# Mutating a minibinder against a phosphotransferase

The target is a phosphotransferase from Pseudomonadota.

Target sequence: MNTQTIPFSGLTPDTILAAVDSVGLLSDGRLLALNSYENRVYQVGIENAAPIIVKFYRPERWSDAAILEEHAFLAELADSELPITPALSFDGHTLFYCAGFRFALFPKQKWTRTRNSRLRNL

Starting binder: MSIEELKRKANTYKMVLYDALLIEDEEPFNEFVEILLELFKGLVKKVDEEDKEEGEEVLEELMEFMEEMKKINKKMMEEKAQ

Computed backbone of the complex, before any changes:
Amino acid sequence: MNTQTIPFSGLTPDTILAAVDSVGLLSDGRLLALNSYENRVYQVGIENAAPIIVKFYRPERWSDAAILEEHAFLAELADSELPITPALSFDGHTLFYCAGFRFALFPKQKWTRTRNSRLRNL
Amino acid sequence: MSIEELKRKANTYKMVLYDALLIEDEEPFNEFVEILLELFKGLVKKVDEEDKEEGEEVLEELMEFMEEMKKINKKMMEEKAQ
Repeated sequence: MNTQTIPFSGLTPDTILAAVDSVGLLSDGRLLALNSYENRVYQVGIENAAPIIVKFYRPERWSDAAILEEHAFLAELADSELPITPALSFDGHTLFYCAGFRFALFPKQKWTRTRNSRLRNL
Repeated sequence: MSIEELKRKANTYKMVLYDALLIEDEEPFNEFVEILLELFKGLVKKVDEEDKEEGEEVLEELMEFMEEMKKINKKMMEEKAQ
């Protein structure tokens, strides 16, 4: 009996934490699922540091080249001071693999009311 | 620009819009969508002349996708408010 969640079968809490640890971070066991559509996104606690965001890409949905093009575009947008975060780099790479899943890491960041969301008062 | 390059860029824009759903506020989300739309319209203008009509079709499809993302974001905000 197959379901819409079969693509992420095996993406367990242990696998998510192992993925984060695999790039050299030290996860602390805290895990929070975030809103997502086609991918799966988690906030993961890091020992003695701010939490990070981990995005697991839906299997077979995009090529690695397409994902890396997305990462390059995000870096462009971040340089333009838009409210987005670029993918984190570890040893010169932004796309990683664990237990058959592809993933990327991002700083925790979001729009808040205290940030100026309008540029009209230049 | 080739039409194939435009289609690849449209896919990249869609990928970024999925992540933008993490923006937990309707107004900043809609503002981000409008910024991306204006950037993409600039790309459409660079398409080779023989592909201009197909470039407009790609733009129309992306605009429809953007409207769907706005609806999803609004629904998420309404559910959060309950």

All structures and binding effects described here are computed, and none has been measured.

## Helix 1 and the binder positions around it

The N11M+I72K variant is predicted to bind the target worse than the starting design, which remains the reference, the best design so far. In binder helix 1, Asn11 only grazes target Trp62 and Ala66, whereas Met11 rests against Trp62. In helix 3, Ile72 lies against target Tyr37, and Lys72 finds no lasting partner. The binder shifts and trades contacts, with its Met15 leaving target Ala66 and Ile67 and reaching Tyr57. Replacing a hydrophobic contact with a charge may be the cost, but the mutations are not tested separately.

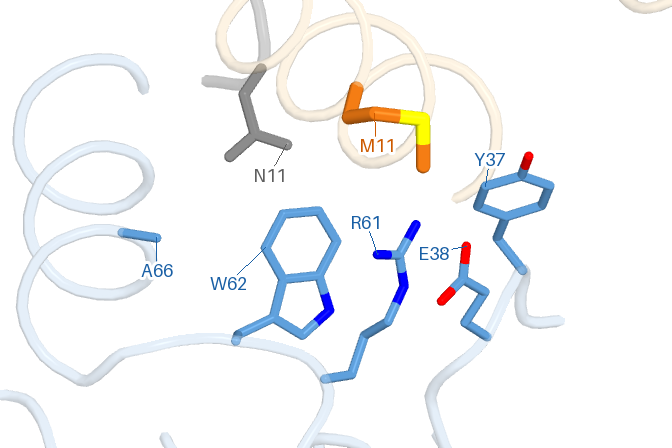
N11M is shown near target Arg61, Trp62 and Ala66, with the old side chain gray, the new one orange and target residues blue. Here and below, any dashes link polar atoms that lie close in one sampled model; the discussion ignores those that don't recur across predictions.

With Y13V+F32R, binding is expected to fall far below the reference. Tyr13 in binder helix 1 leans on target Phe73, a contact the shorter valine does not keep. Phe32 in helix 2 sits against target Ile84, while Arg32 instead hydrogen-bonds to the backbone of target Pro83. The binder again shifts. Both mutations take an aromatic ring away from a nonpolar surface, and the new hydrogen bond apparently does not compensate.

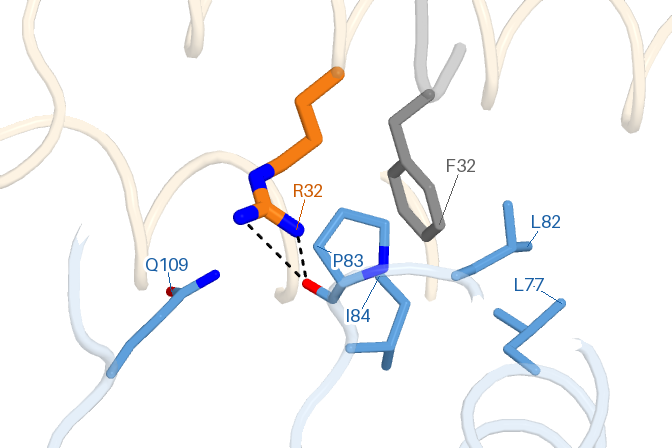
F32R is shown with target Leu82, Pro83 and Ile84.

For E24I, the prediction is a large impairment. Glu24, in the loop after binder helix 1, has no stable partner on the target. Ile24 settles against target Trp111, and the binder changes position. A hydrophobic side chain on a tryptophan looks reasonable, so the local contacts do not explain the loss.

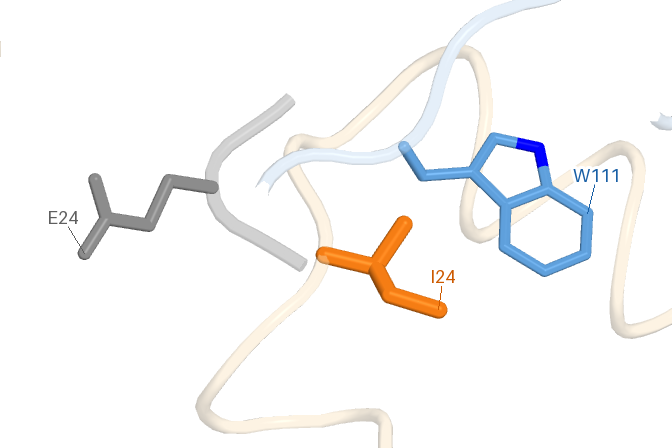
E24I is shown beside target Trp111, with the old binder superimposed on the new pose.

Y13A+E27D strongly disfavors binding in the model. Binder Ala13 only brushes target Phe73, where the tyrosine ring makes full contact, and neighbouring Thr12 loses target Glu69. At position 27 in binder helix 2, neither glutamate nor aspartate holds on to the target. Both variants that shrink Tyr13 fare badly, which suggests that its ring matters, although each carries another mutation.

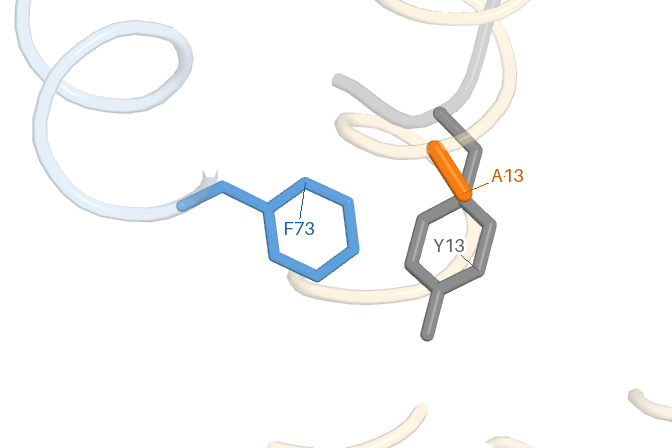
Y13A is shown opposite target Phe73.

## The target's Glu38 loop and Trp62 patch

Variant Y18Q+E49P shows a large gain in predicted affinity and becomes the reference, so both mutations are carried forward. Tyr18 in binder helix 1 contacts target Tyr37, Glu38 and Trp62 and hydrogen-bonds to Glu38. Gln18 gives up Trp62, keeps the rest and adds a hydrogen bond to the Glu38 backbone. Binder Phe65 and Met69, in helix 3, also come to rest on target Tyr37.

A flexible amide can both donate and accept hydrogen bonds, and it may fit this target loop better than a bulky ring. Binder loop position 49 makes no lasting target contact before or after. Gln18 is therefore the more obvious explanation, but proline can stiffen a loop and may contribute too.

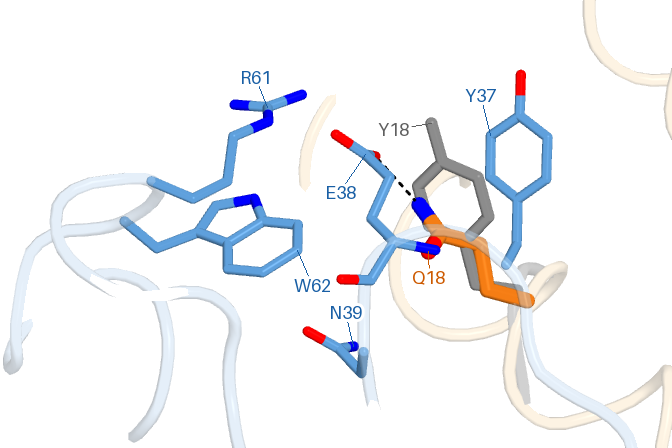
Y18Q is shown with target Tyr37, Glu38 and Trp62.

The M15L variant is predicted to bind far worse than the new reference. Met15 in binder helix 1 reaches among target Trp62, Ala66, Ile67 and Glu70. Leu15 keeps Trp62 and Glu70 and picks up Tyr57, but loses Ala66 and Ile67. Both side chains are hydrophobic, so the likely difference is shape: methionine is longer and unbranched.

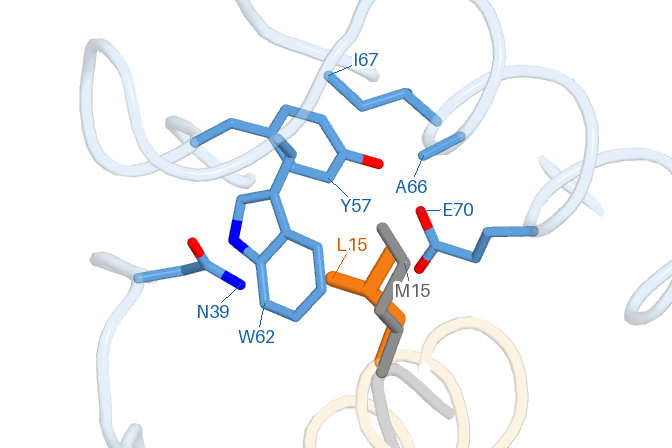
M15L is shown among target Tyr57, Trp62, Ala66, Ile67 and Glu70.

With M15I, binding is expected to drop steeply relative to the reference. Binder Ile15 retains target Trp62, Ala66 and Glu70 but misses Ile67, and binder Leu36 loses target Leu77. Both branched replacements give up Ile67, which supports the inference that this site needs methionine's reach and flexibility.

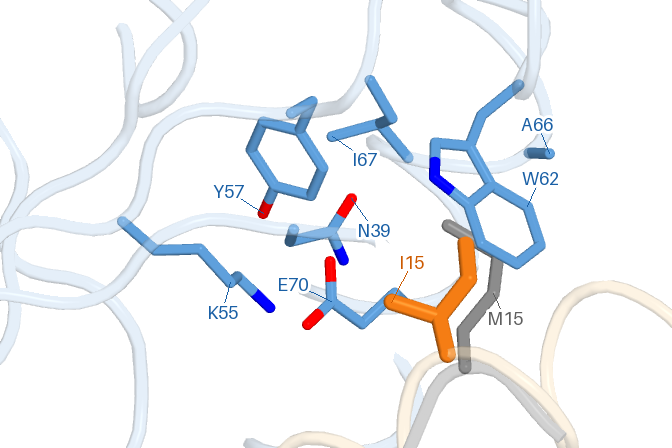
M15I is shown with target Trp62, Ala66, Ile67 and Glu70.

## Around target Phe73, Lys55 and Ile84

For L36M, the prediction is a wash, and the reference keeps leucine. At this position in binder helix 2, either side chain lies against target Phe73 and Leu77. The same pair of residues that differ sharply at position 15 appear interchangeable here, probably because both reach the same partners.

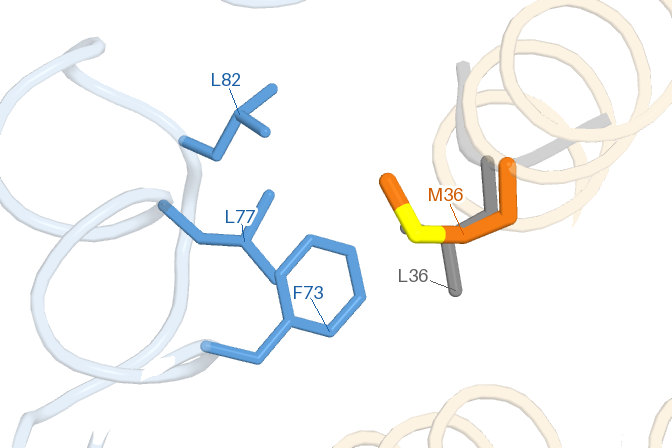
L36M is shown near target Phe73, Leu77 and Leu82.

D19H, in binder helix 1, favors binding in the model and joins Y18Q+E49P in the reference. Asp19 forms a salt bridge with target Lys55 but also sits close to the negative charge of target Glu70. His19 hydrogen-bonds to Lys55 and to the side chain and backbone of target Thr85, while nestling against target Lys55, Leu74, Ile84 and Phe106. Nearby, binder Leu22 moves from target Val41 to Ile53.

A largely neutral histidine plausibly relieves the repulsion, and its ring offers both polar atoms and a packing surface to a site of mixed character. A salt bridge has to be judged together with the other charges around it.

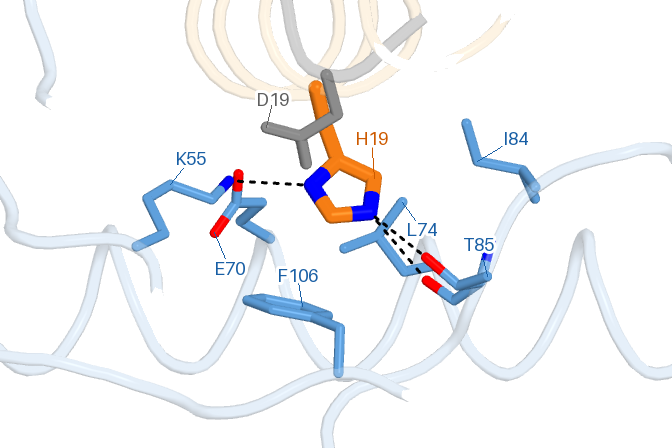
D19H is shown among target Lys55, Glu70, Leu74, Ile84, Thr85 and Phe106.

Variant R8H+V16F shows a loss in predicted affinity. Both positions lie in binder helix 1. His8 gives up the salt bridge from Arg8 to target Glu69. Val16 contacts target Phe73 and Leu74, whereas Phe16 meets Glu69, Glu70 and Phe73. Some contacts form elsewhere, but binder Thr12 and Tyr13 both lose Phe73, and His19 no longer rests against target Lys55. The larger ring may be displacing its neighbours, though its effect is not isolated.

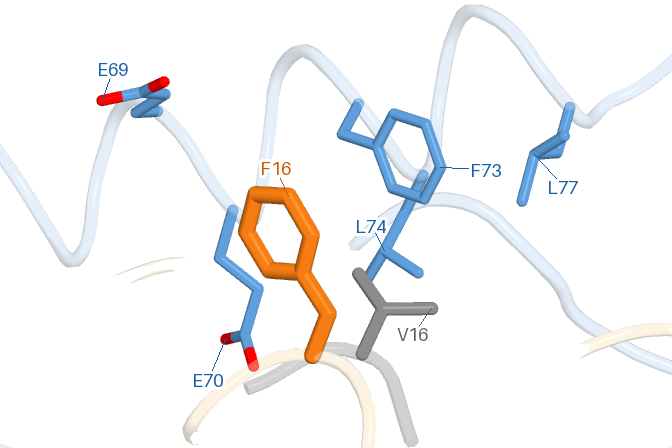
V16F is shown with target Glu69, Glu70, Phe73 and Leu74.

The F32Y+F65L variant is predicted to bind worse than the reference. In binder helix 2, Phe32 now contacts target Leu82, Pro83 and Ile84, and Tyr32 exchanges Pro83 for Leu77. In helix 3, Leu65 still meets target Tyr37, as Phe65 does. A hydroxyl may be unwelcome on the nonpolar patch, or leucine may cover Tyr37 less well. The contacts do not decide between these readings.

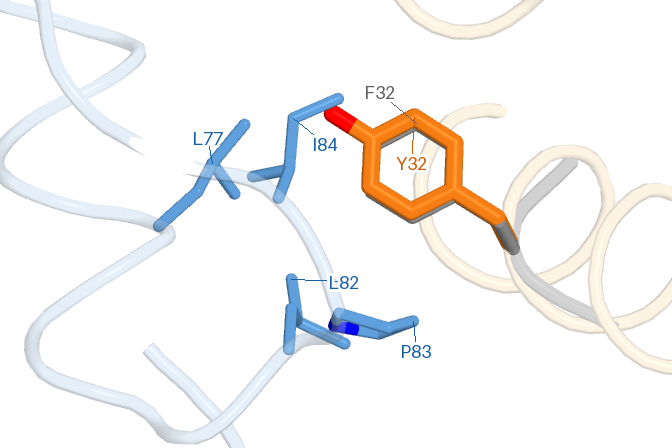
F32Y is shown beside target Leu77, Leu82, Pro83 and Ile84.

## Target Tyr37 and the charged rim

With F65Y, binding is expected to stay level with the reference, which is unchanged. Binder Tyr65 only skims target Tyr37 and Glu38, where Phe65 sits firmly on Tyr37. Close packing from this position therefore seems dispensable, at least while the residue stays aromatic.

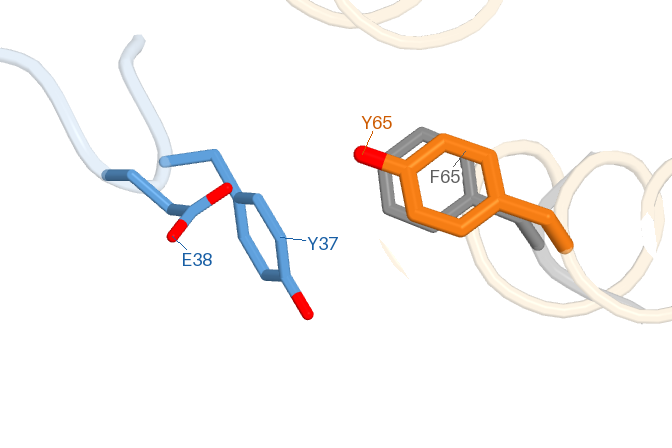
F65Y is shown near target Tyr37 and Glu38.

For R8N, the prediction is no real difference, and Arg8 stays. The short, neutral Asn8 in binder helix 1 loses both the packing and the salt bridge with target Glu69. That ion pair apparently adds little, as is common where water competes for the charges.

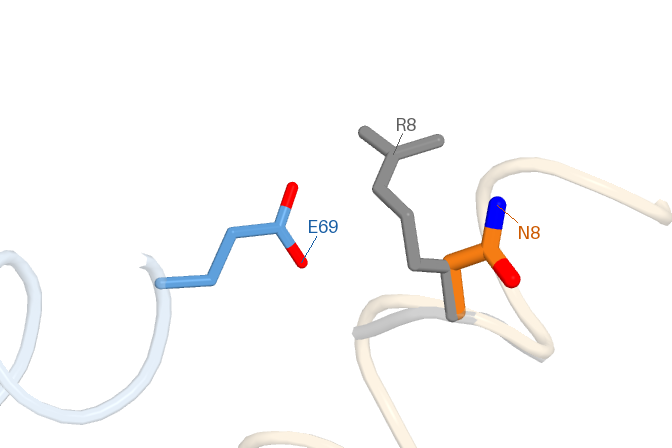
R8N is shown opposite target Glu69.

K9Y+Q18H, both in binder helix 1, disfavors binding in the model. Lys9 only grazes target Glu69, and Tyr9 has no lasting contact. His18 still lies against target Tyr37 and Glu38 but lacks glutamine's hydrogen bonds to Glu38. Binder Leu21 also loses target Ser36, and binder Phe65 loses Tyr37. The missing hydrogen bonds are the likeliest cause, although K9Y cannot be excluded.

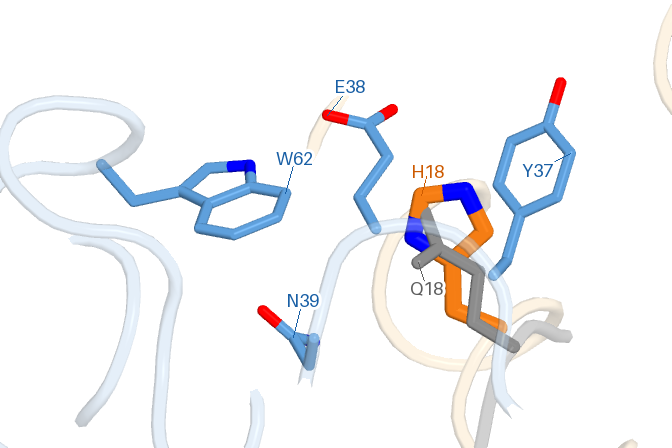
Q18H is shown with target Tyr37, Glu38, Asn39 and Trp62.

Variant E27M shows essentially no change in predicted affinity and is not kept. Glu27 in binder helix 2 makes only glancing contact with target Arg113, and Met27 finds no stable partner. Opposite charges so loosely paired seem to offer little to lose.

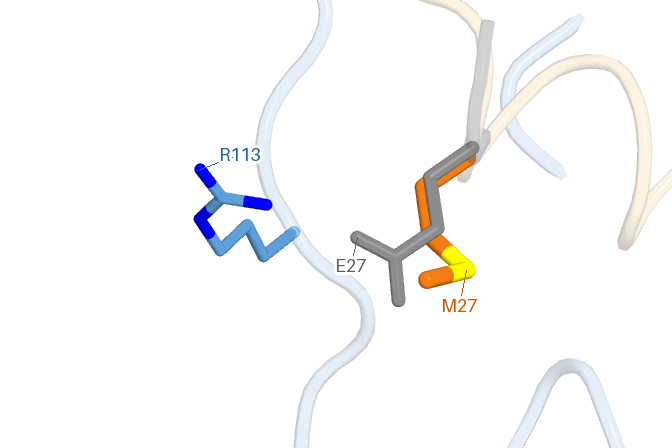
E27M is shown near target Arg113.

The R8F variant is predicted to bind about as well as the reference, which stands. Binder Phe8 lies against target Glu69 but cannot form a salt bridge, and binder Ile35 gains a contact with target Leu122. The positive charge at position 8 again looks optional.

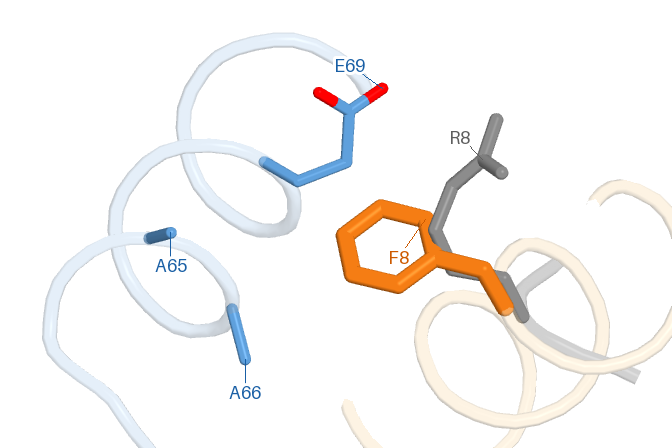
R8F is shown with target Ala65, Ala66 and Glu69.

With R8I+E24D, binding is expected to match the reference, and neither mutation is adopted. Binder Ile8 lets go of target Glu69. In the binder loop, a faint contact from Glu24 to target Leu34 gives way to a faint one from Asp24 to target Lys110. The repeated tolerance at position 8 suggests that V16F is the more likely source of the loss in R8H+V16F.

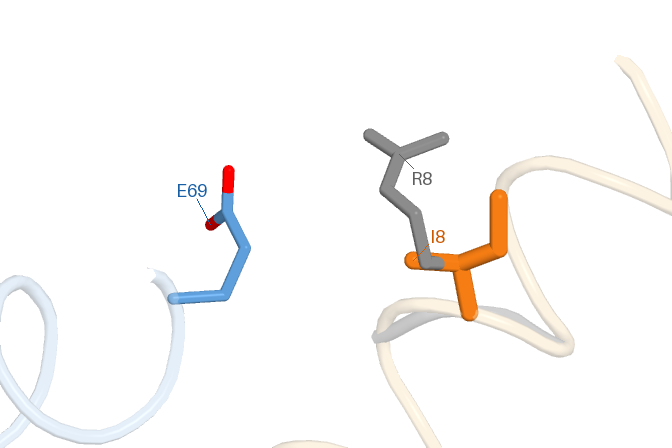
R8I is shown beside target Glu69.

For E27Q, the prediction is a neutral effect, and the reference stays. Binder Gln27 drops the light touch of Glu27 on target Arg113 and makes no lasting contact of its own. As with methionine, removing this charge seems to matter little.

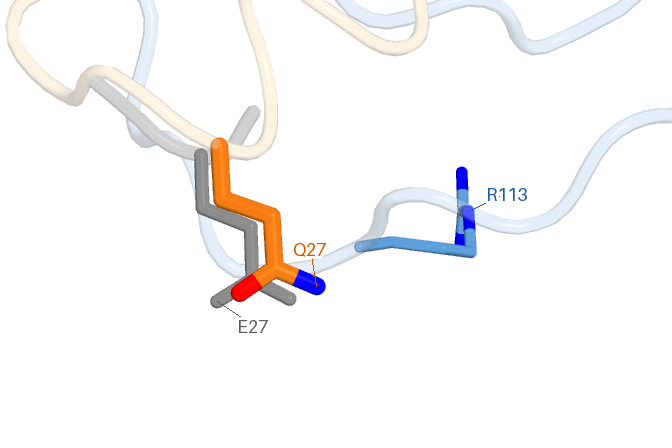
E27Q is shown with target Arg113.

## The interface as a whole

The best design overall is Y18Q+D19H+E49P. It is predicted to bind far better than the starting design, and its interface is modelled with confidence.

Final binder: MSIEELKRKANTYKMVLQHALLIEDEEPFNEFVEILLELFKGLVKKVDPEDKEEGEEVLEELMEFMEEMKKINKKMMEEKAQ

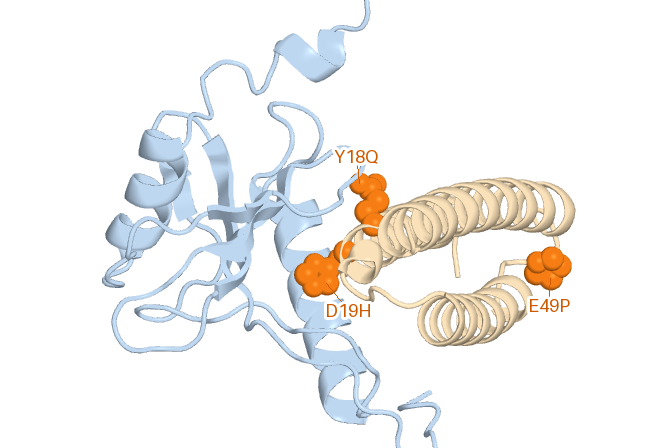
The whole final complex is shown with the target pale blue, the binder pale orange and the side chains changed by Y18Q+D19H+E49P as orange spheres.

The predictions favor a binder anchored through helix 1. Position 15 does best with a long, unbranched methionine reaching target Trp62 and Ile67. Position 19 prefers histidine to aspartate, combining hydrogen bonds to target Lys55 and Thr85 with nonpolar packing. Glutamine at 18, hydrogen-bonded to target Glu38, also appears favored, though it arrives together with Pro49.

Around this core, the favored design covers target Phe73 with an aromatic Tyr13, a compact Val16 and leucine or methionine at 36. It places Phe32 on the target loop from Leu82 to Ile84, and hydrophobic helix 3 residues on target Tyr37. Binder positions 8 and 27 tolerate varied side chains.

The predictions argue against leucine or isoleucine at binder position 15 and against isoleucine at 24. On the less direct evidence of paired mutations, they also discourage a small residue at 13, a bulky ring at 16, histidine at 18, and a positive charge at 32 or 72.